Student: How does a nanobody grip helices where oily leucine, valine and isoleucine side chains lie beside charged lysines? That is the problem posed by this site on an anti-sigma factor antagonist from Mesoaciditogaceae.

The target sequence: MEIRKNGNDSLAILKGELDAYQSIDFKKRMIEEAINATNKRILVDMTNLSYIDSAGLGALVSLLKRANEGSKEIRFFGMRNNVKKIFELTKLNMIFKIFDTYEEASA

The starting nanobody: DVQLQESGGGLVQAGGSLRLSCAASGSSVSDMLWGWWRQAPGKEREFVARIYGGFPTHLADSVKGRFTISIDSAENTLALQMNRLKPEDTAVYYCFALLDGLYWGQGTQVTVSS

A model of the two together, with the target as the first chain:
């Protein structure tokens, strides 16, 4: 995972898998480098995320709550169809701000 | 580990009401996204309602205006108030929670007679 700063945005770039092992480091880094940053908006690039399990879903939900508590806006983009389907089945798509592209998420 | 225990199911006449409860152990309710799914005989499991602190609740269109979902933080319980029940609401109702994994209760039977 790579985190970049771009204007008022923190851009977190995910790749590979988000499972129980990866979720520990993911949550720690997102809190330290994005939630606690001065930037008001967090963008999460999921374009290269190939797999997510229930632990990974829990990590994203925890991050959403932490961002909301810190008055940070968080947006997600580039979900592959397999990941998007999981969000639809769990109705997480109703509380996450999800976009197809970086351009739409950053507008 | 989170453990979930449903209660409050039973037999009720159409137009009646029931209140389901789900007790959680192993974690604080404020940290969980949790809710209810149901499964009618011969059908696939269907989403009913979800609650997560700080976000709007979400209810399936088929139950909007009739069901209400709530949390009792003091009792560490999730509730589903079901009003104006219909025979179509007959199902096993499962409590679910998402935290560091996905957890399910054993289910409680709700039967609505016509």
């Amino acid at each position: 995972m790579e985190i970049r700063k771009n204007g008022n945005d923190s851009l977190a770039i995910l790749k590979g898998e988000l499972d129980a092992y990866q979720s520990i480091d993911f949550k720690k880094r997102m809190i330290e480098e994005a939630i606690n940053a001065t930037n008001k908006r967090i963008l999460v690039d999921m374009t290269n995320l190939s797999y997510i399990d229930s632990a990974g879903l829990g990590a994203l939900v925890s991050l959403l709550k932490r961002a909301n508590e810190g008055s940070k806006e968080i947006r997600f983009f580039g979900m592959r169809n397999n990941v998007k389907k999981i969000f639809e089945l769990t109705k997480l798509n109703m509380i996450f701000k999800i976009f197809d592209t970086y351009e739409e998420a950053s507008a | 580990d989170v453990q979930l225990q449903e209660s409050g199911g039973g037999l009720v006449q159409a137009g009646g009401s029931l209140r389901l409860s789900c007790a959680a152990s192993g974690s604080s309710v404020s940290d969980m996204l949790w809710g209810w799914w149901r499964q009618a005989p011969g059908k696939e499991r269907e989403f009913v309602a979800r609650i997560y602190g700080g976000f709007p609740t979400h209810l399936a269109d088929s139950v909007k205006g009739r069901f209400t979902i709530s949390i009792d933080s003091a009792e560490n319980t999730l509730a589903l108030q079901m009003n104006r029940l219909k025979p179509e609401d007959t199902a096993v109702y499962y409590c679910f929670a998402l935290l560091d994994g996905l957890y399910w209760g054993q289910g409680t039977q709700v039967t609505v007679s016509s």

Tutor: It has to cover nonpolar surface while leaving charges access to water or a partner. Every structure and outcome we discuss is a prediction, and none rests on measurement. Each round is compared with the best design so far, the reference. Numbering is sequential along each chain, with no antibody scheme.

Student: Is changing the binder's leucine 99 to phenylalanine, in CDR3, good or bad for binding?

Tutor: Neither, as predicted, so the reference stays. Both side chains only graze the target's Gly58 and Ala59, and the ring seems to find nothing more to cover.

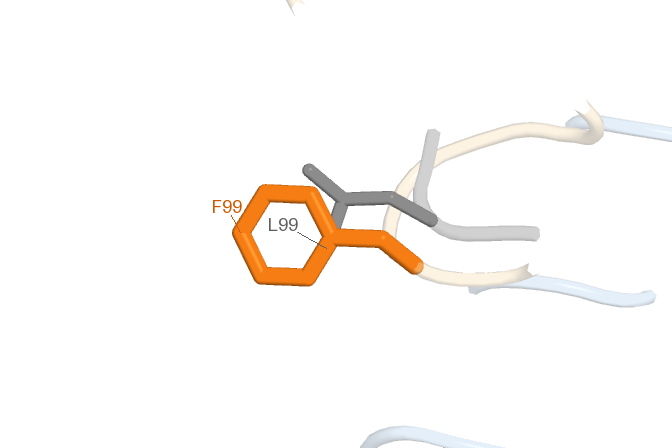
Leucine 99 to phenylalanine, with the old side chain gray and the new one orange; target residues, blue in close-ups, are too distant to appear here. Dashes in these pictures mark polar contacts in a single prediction; the text follows the consensus of the predictions, so the two can differ.

Student: Can the variant with phenylalanine 55 to tyrosine, in CDR2, out-bind the reference?

Tutor: No, it is predicted to fall short. Phe55 rests against the target's Leu64, Lys65, Asn68 and Ile95, whereas the variant cannot be placed reliably. Perhaps the added hydroxyl is hard to accommodate there.

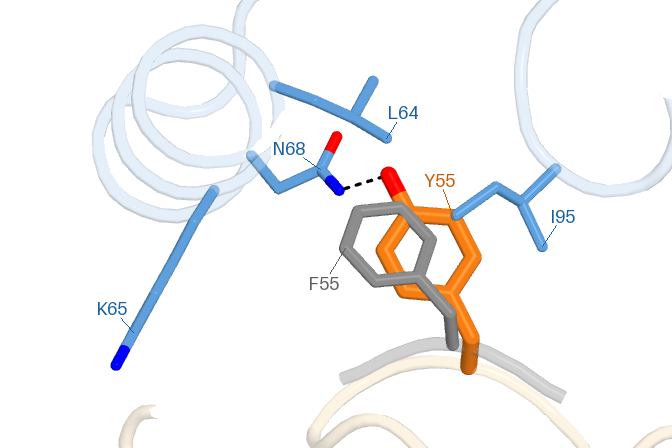
Phenylalanine 55 to tyrosine, beside target Leu64, Lys65, Asn68 and Ile95.

Student: How would you characterise phenylalanine 55 to glutamate?

Tutor: Predicted binding is impaired, and no dependable arrangement emerges. The target's Lys65 is close, but I infer that an opposite charge cannot replace a ring lying against Leu64 and Ile95.

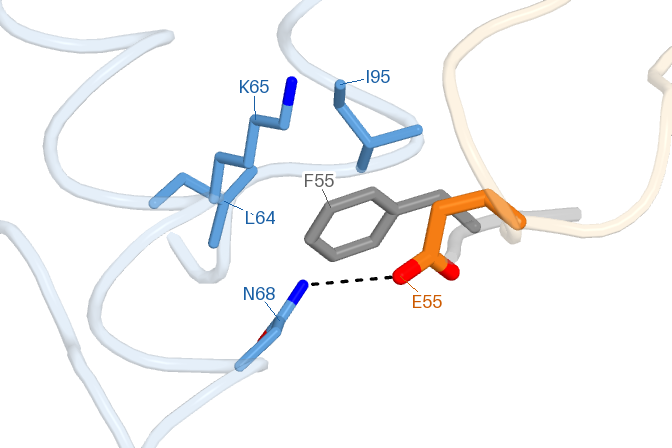
Phenylalanine 55 to glutamate, with target Leu64, Lys65, Asn68 and Ile95.

Student: Describe how the variant with serine 30 to threonine, in CDR1, binds.

Tutor: It is expected to bind much as the reference does, so serine stays. The backbone hydrogen bond to the target's Lys65 fades to a light touch, and the binder's His58 loses its packing against target Lys91. The contacts do not explain why these losses cost so little.

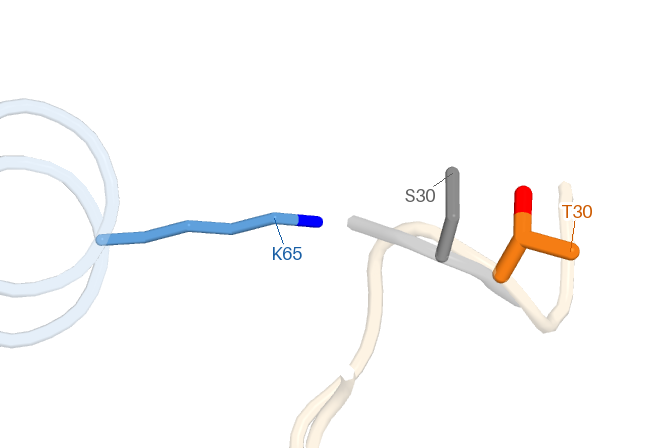
Serine 30 to threonine, near target Lys65.

Student: Good or bad for binding: phenylalanine 55 to alanine?

Tutor: Bad, by prediction, and the binder's placement becomes uncertain. A methyl group probably cannot span the helical patch that the ring covers.

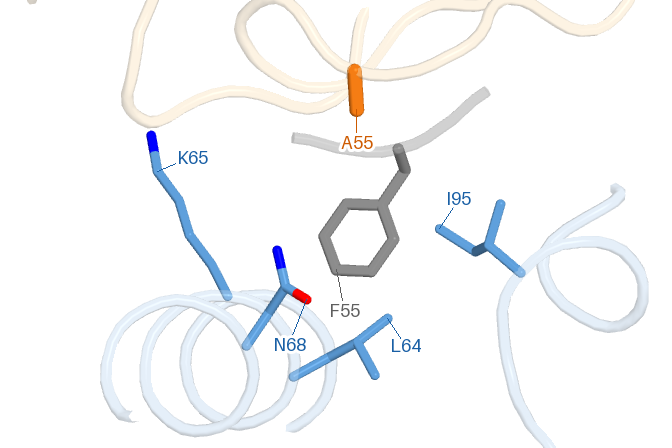
Phenylalanine 55 to alanine, laid onto the earlier design's pose beside target Leu64, Lys65, Asn68 and Ile95.

Student: Can leucine 98 to glycine, in CDR3, beat the reference?

Tutor: No, its computed binding falls short. Leu98 lies against the target's Leu57 and Gly58, and the variant has no trustworthy fit. A glycine leaves a shallow spot on a helix, and the binder's leucine plausibly fills the one at Gly58.

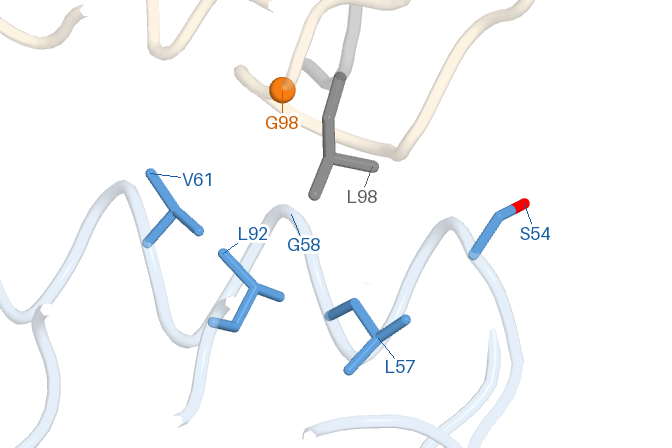
Leucine 98 to glycine, with target Ser54, Leu57, Gly58, Val61 and Leu92.

Student: Characterise the outcome of histidine 58 to alanine, in CDR2.

Tutor: Predicted binding improves, and this becomes the reference. Histidine contacts the target's Lys91 and Met94, while alanine keeps only Lys91. However, the binder's Arg50 gains a hydrogen bond to the backbone of Lys91 and packing against target Ile95. The smaller residue may give that arginine room to settle.

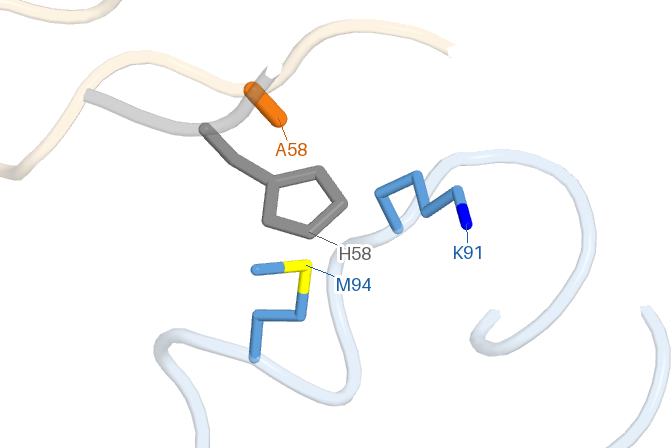
Histidine 58 to alanine, beside target Lys91 and Met94.

Student: How does phenylalanine 55 to tryptophan compare with this new reference?

Tutor: It is predicted to bind far more weakly, with no reliable placement. Tryptophan is aromatic too, but presumably its double ring is the wrong size or shape for the patch around target Leu64 and Ile95.

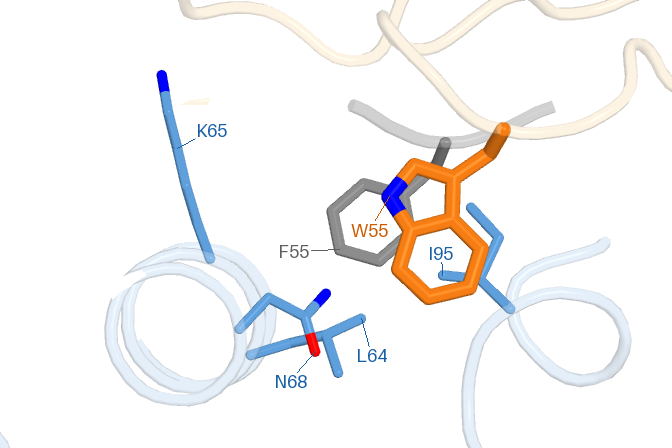
Phenylalanine 55 to tryptophan, with target Leu64, Lys65, Asn68 and Ile95.

Student: Good or bad in a single round: aspartate 31 to isoleucine in CDR1, with tyrosine 52 to arginine and leucine 59 to valine in CDR2?

Tutor: Very bad for predicted binding, and the complex is left uncertain. In the reference, Asp31 forms a salt bridge with target Lys65. Tyr52 lies against target Val61 and Lys65 and hydrogen-bonds to the Val61 backbone, while Leu59 brushes target Lys91. Removing an acid and adding a positive charge near Lys65 could be costly, but no single change can be blamed.

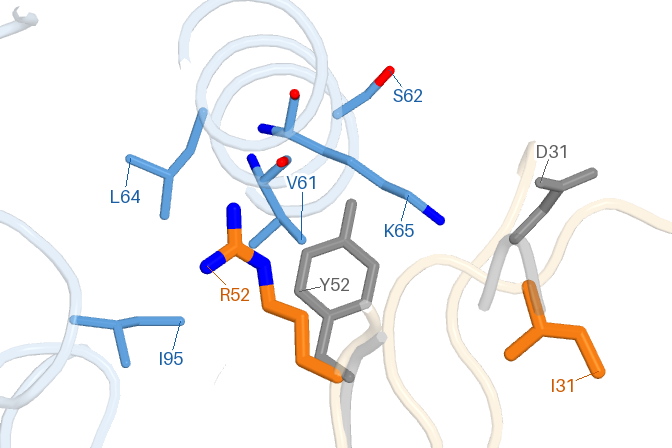
Tyrosine 52 to arginine and aspartate 31 to isoleucine, laid onto the earlier design's pose near target Val61, Ser62, Leu64, Lys65 and Ile95.

Student: Can the variant with proline 56 to valine, in CDR2, out-bind the reference?

Tutor: No, it is predicted to fall far short, without a settled fit. Pro56 only skims the target's Ile95, so contact alone does not explain this. Its rigid backbone may hold the neighbouring Phe55 in position.

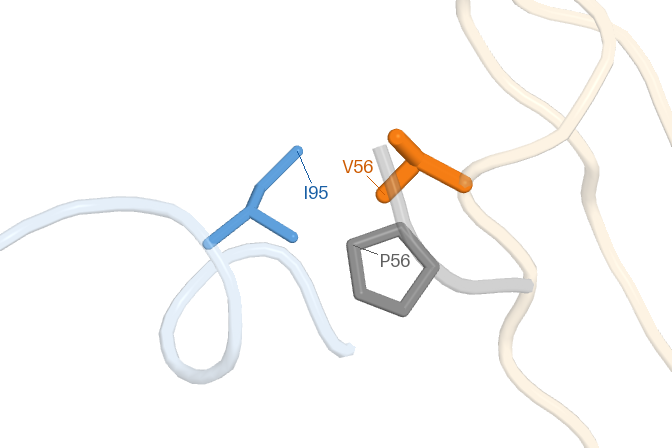
Proline 56 to valine, laid onto the earlier design's pose near target Ile95.

Student: How would you characterise tyrosine 52 to histidine?

Tutor: Modelled binding is greatly impaired, and no new contacts can be trusted. The more polar ring is probably a poor partner for the target's Val61 and the hydrocarbon stem of its Lys65.

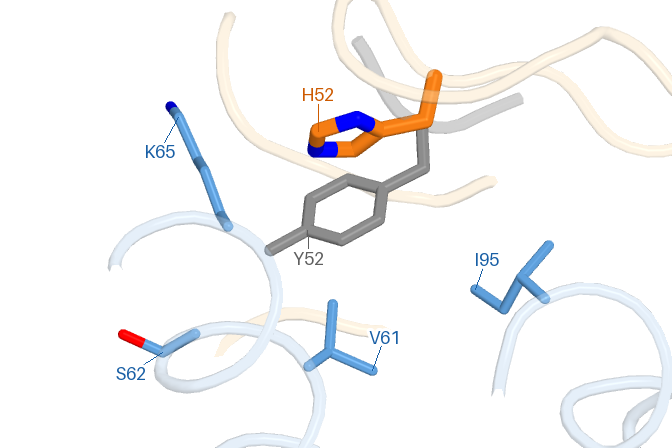
Tyrosine 52 to histidine, with target Val61, Ser62, Lys65 and Ile95.

Student: Describe how the variant with tyrosine 52 to leucine binds.

Tutor: It is predicted to bind more tightly and becomes the reference. Leucine gives up the hydrogen bond but still presses against target Val61 and Lys65. The binder's Arg50 also gains contact with target Leu92, and its Leu98 with target Ser54. This suggests that nonpolar fit matters more here than the hydroxyl does.

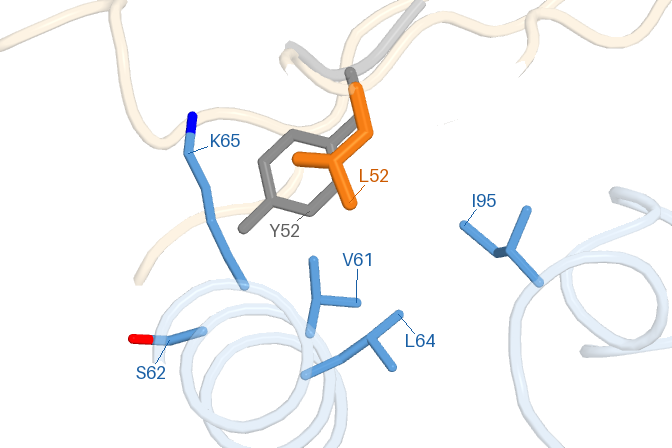
Tyrosine 52 to leucine, with target Val61, Ser62, Leu64, Lys65 and Ile95.

Student: Is glycine 53 to glutamate, in CDR2, good or bad for binding?

Tutor: Good, by prediction, and it is carried forward. A glancing contact with the target's Lys65 becomes a backbone hydrogen bond. Negative charge near that lysine may also help, although no salt bridge appears.

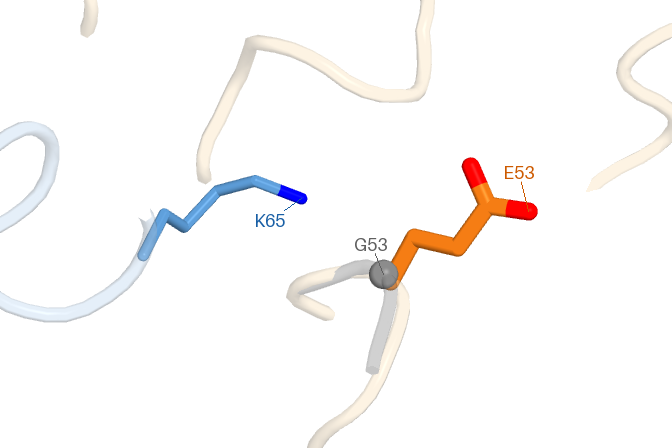
Glycine 53 to glutamate, beside target Lys65.

Student: Can tryptophan 34 to methionine in CDR1, together with leucine 99 to glycine and aspartate 100 to serine in CDR3, beat the reference?

Tutor: Yes, in predicted binding it can, and all three changes are kept. Position 34 has no lasting target contact either way. Gly99 still grazes target Ala55 and Gly58 but no longer Ala59, and Ser100 brushes Ala55 as aspartate does. Elsewhere, the binder's Arg50 picks up packing against target Ile95, while its Leu33 loses target Val61. These contacts offer no clear explanation, and the credit cannot be divided.

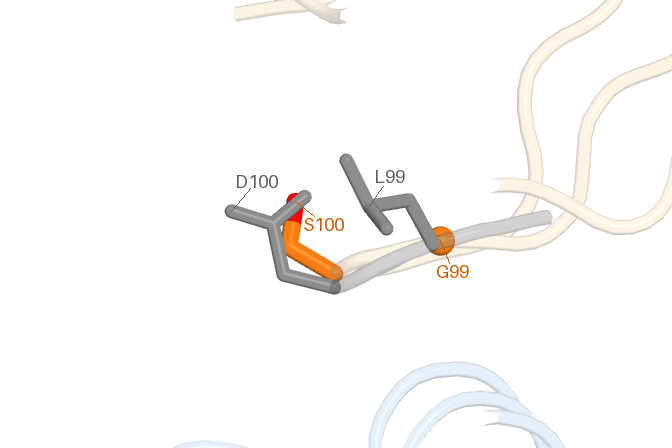
Leucine 99 to glycine and aspartate 100 to serine, with no target residue near enough to be drawn.

Student: Characterise the outcome of leucine 33 to tyrosine, in CDR1.

Tutor: Predicted binding is impaired, so leucine stays. Leu33 sits against the target's Leu92. Tyrosine keeps that contact, reaches Val61 and Ile95, and hydrogen-bonds to the backbones of Thr90 and Lys91, while the binder's Gly54 gains a backbone hydrogen bond to target Asn68. But the binder's Phe47 loses target Leu89 and Thr90, and its Arg50 loses the bond to Thr90. The new contacts seem to displace more valuable ones.

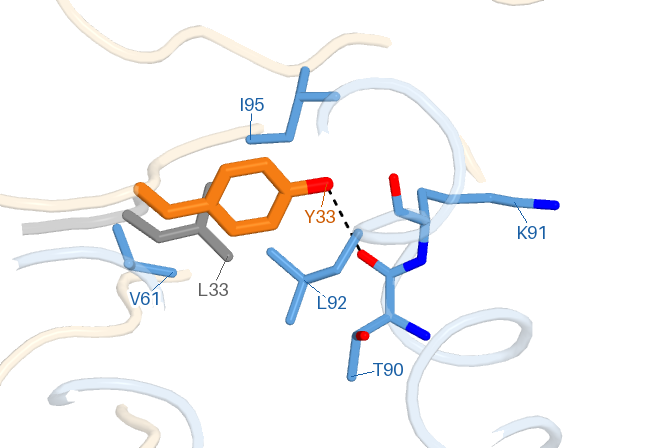
Leucine 33 to tyrosine, with target Val61, Thr90, Lys91, Leu92 and Ile95.

Student: How does the variant with leucine 98 to phenylalanine bind, compared with the reference?

Tutor: Far more weakly, as modelled, so it is not kept. The ring still meets target Ser54 and Leu57 but loses Gly58, and the binder's Phe47 loses target Leu89. A broad, flat ring probably fits this spot less well than a branched chain.

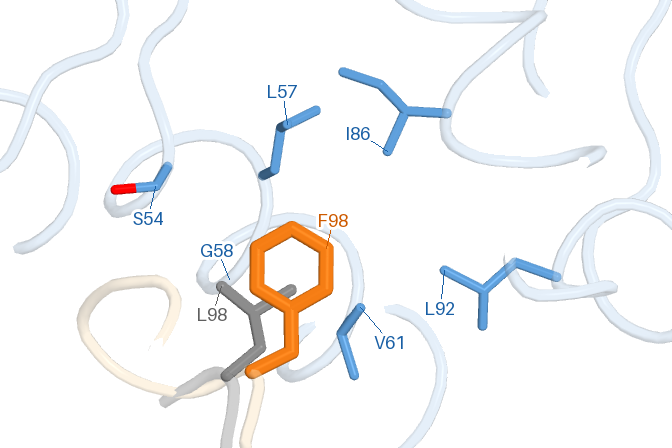
Leucine 98 to phenylalanine, with target Ser54, Leu57, Gly58, Val61, Ile86 and Leu92.

Student: Which design ranks best overall?

Tutor: The one combining tryptophan 34 to methionine, tyrosine 52 to leucine, glycine 53 to glutamate, histidine 58 to alanine, leucine 99 to glycine and aspartate 100 to serine. Its predicted binding is far better than that of the start, and its interface is modelled with confidence.

Its sequence: DVQLQESGGGLVQAGGSLRLSCAASGSSVSDMLMGWWRQAPGKEREFVARILEGFPTALADSVKGRFTISIDSAENTLALQMNRLKPEDTAVYYCFALGSGLYWGQGTQVTVSS

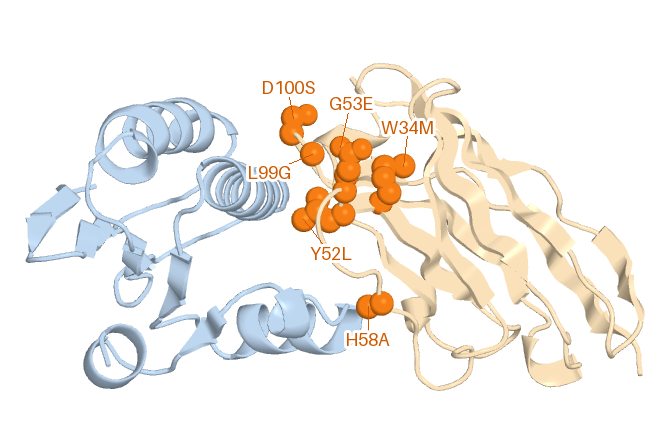
The whole final complex, with the target pale blue, the binder pale orange and the side chains that differ from the start as orange spheres.

Student: So what does this target want from a binder?

Tutor: The predictions favor closely fitted nonpolar side chains: Phe55 against the target's Leu64, Lys65, Asn68 and Ile95, Leu52 against its Val61 and Lys65, Leu98 against its Ser54, Leu57 and Gly58, and Leu33 against its Leu92. The framework's Trp37 and Phe47 add packing around target Thr90, though neither is varied.

Polar contacts complete the interface. The binder's Arg50 bonds to the backbone of target Thr90 and Lys91, and its Asp61 pairs with the charge of Lys91. The predictions also favor a small alanine at binder position 58, glutamate at 53 and proline at 56.

They argue against tyrosine, glutamate, alanine or tryptophan at 55, histidine at 52, and glycine or phenylalanine at 98. They also disfavor tyrosine at 33, where contacts gained come with contacts lost nearby.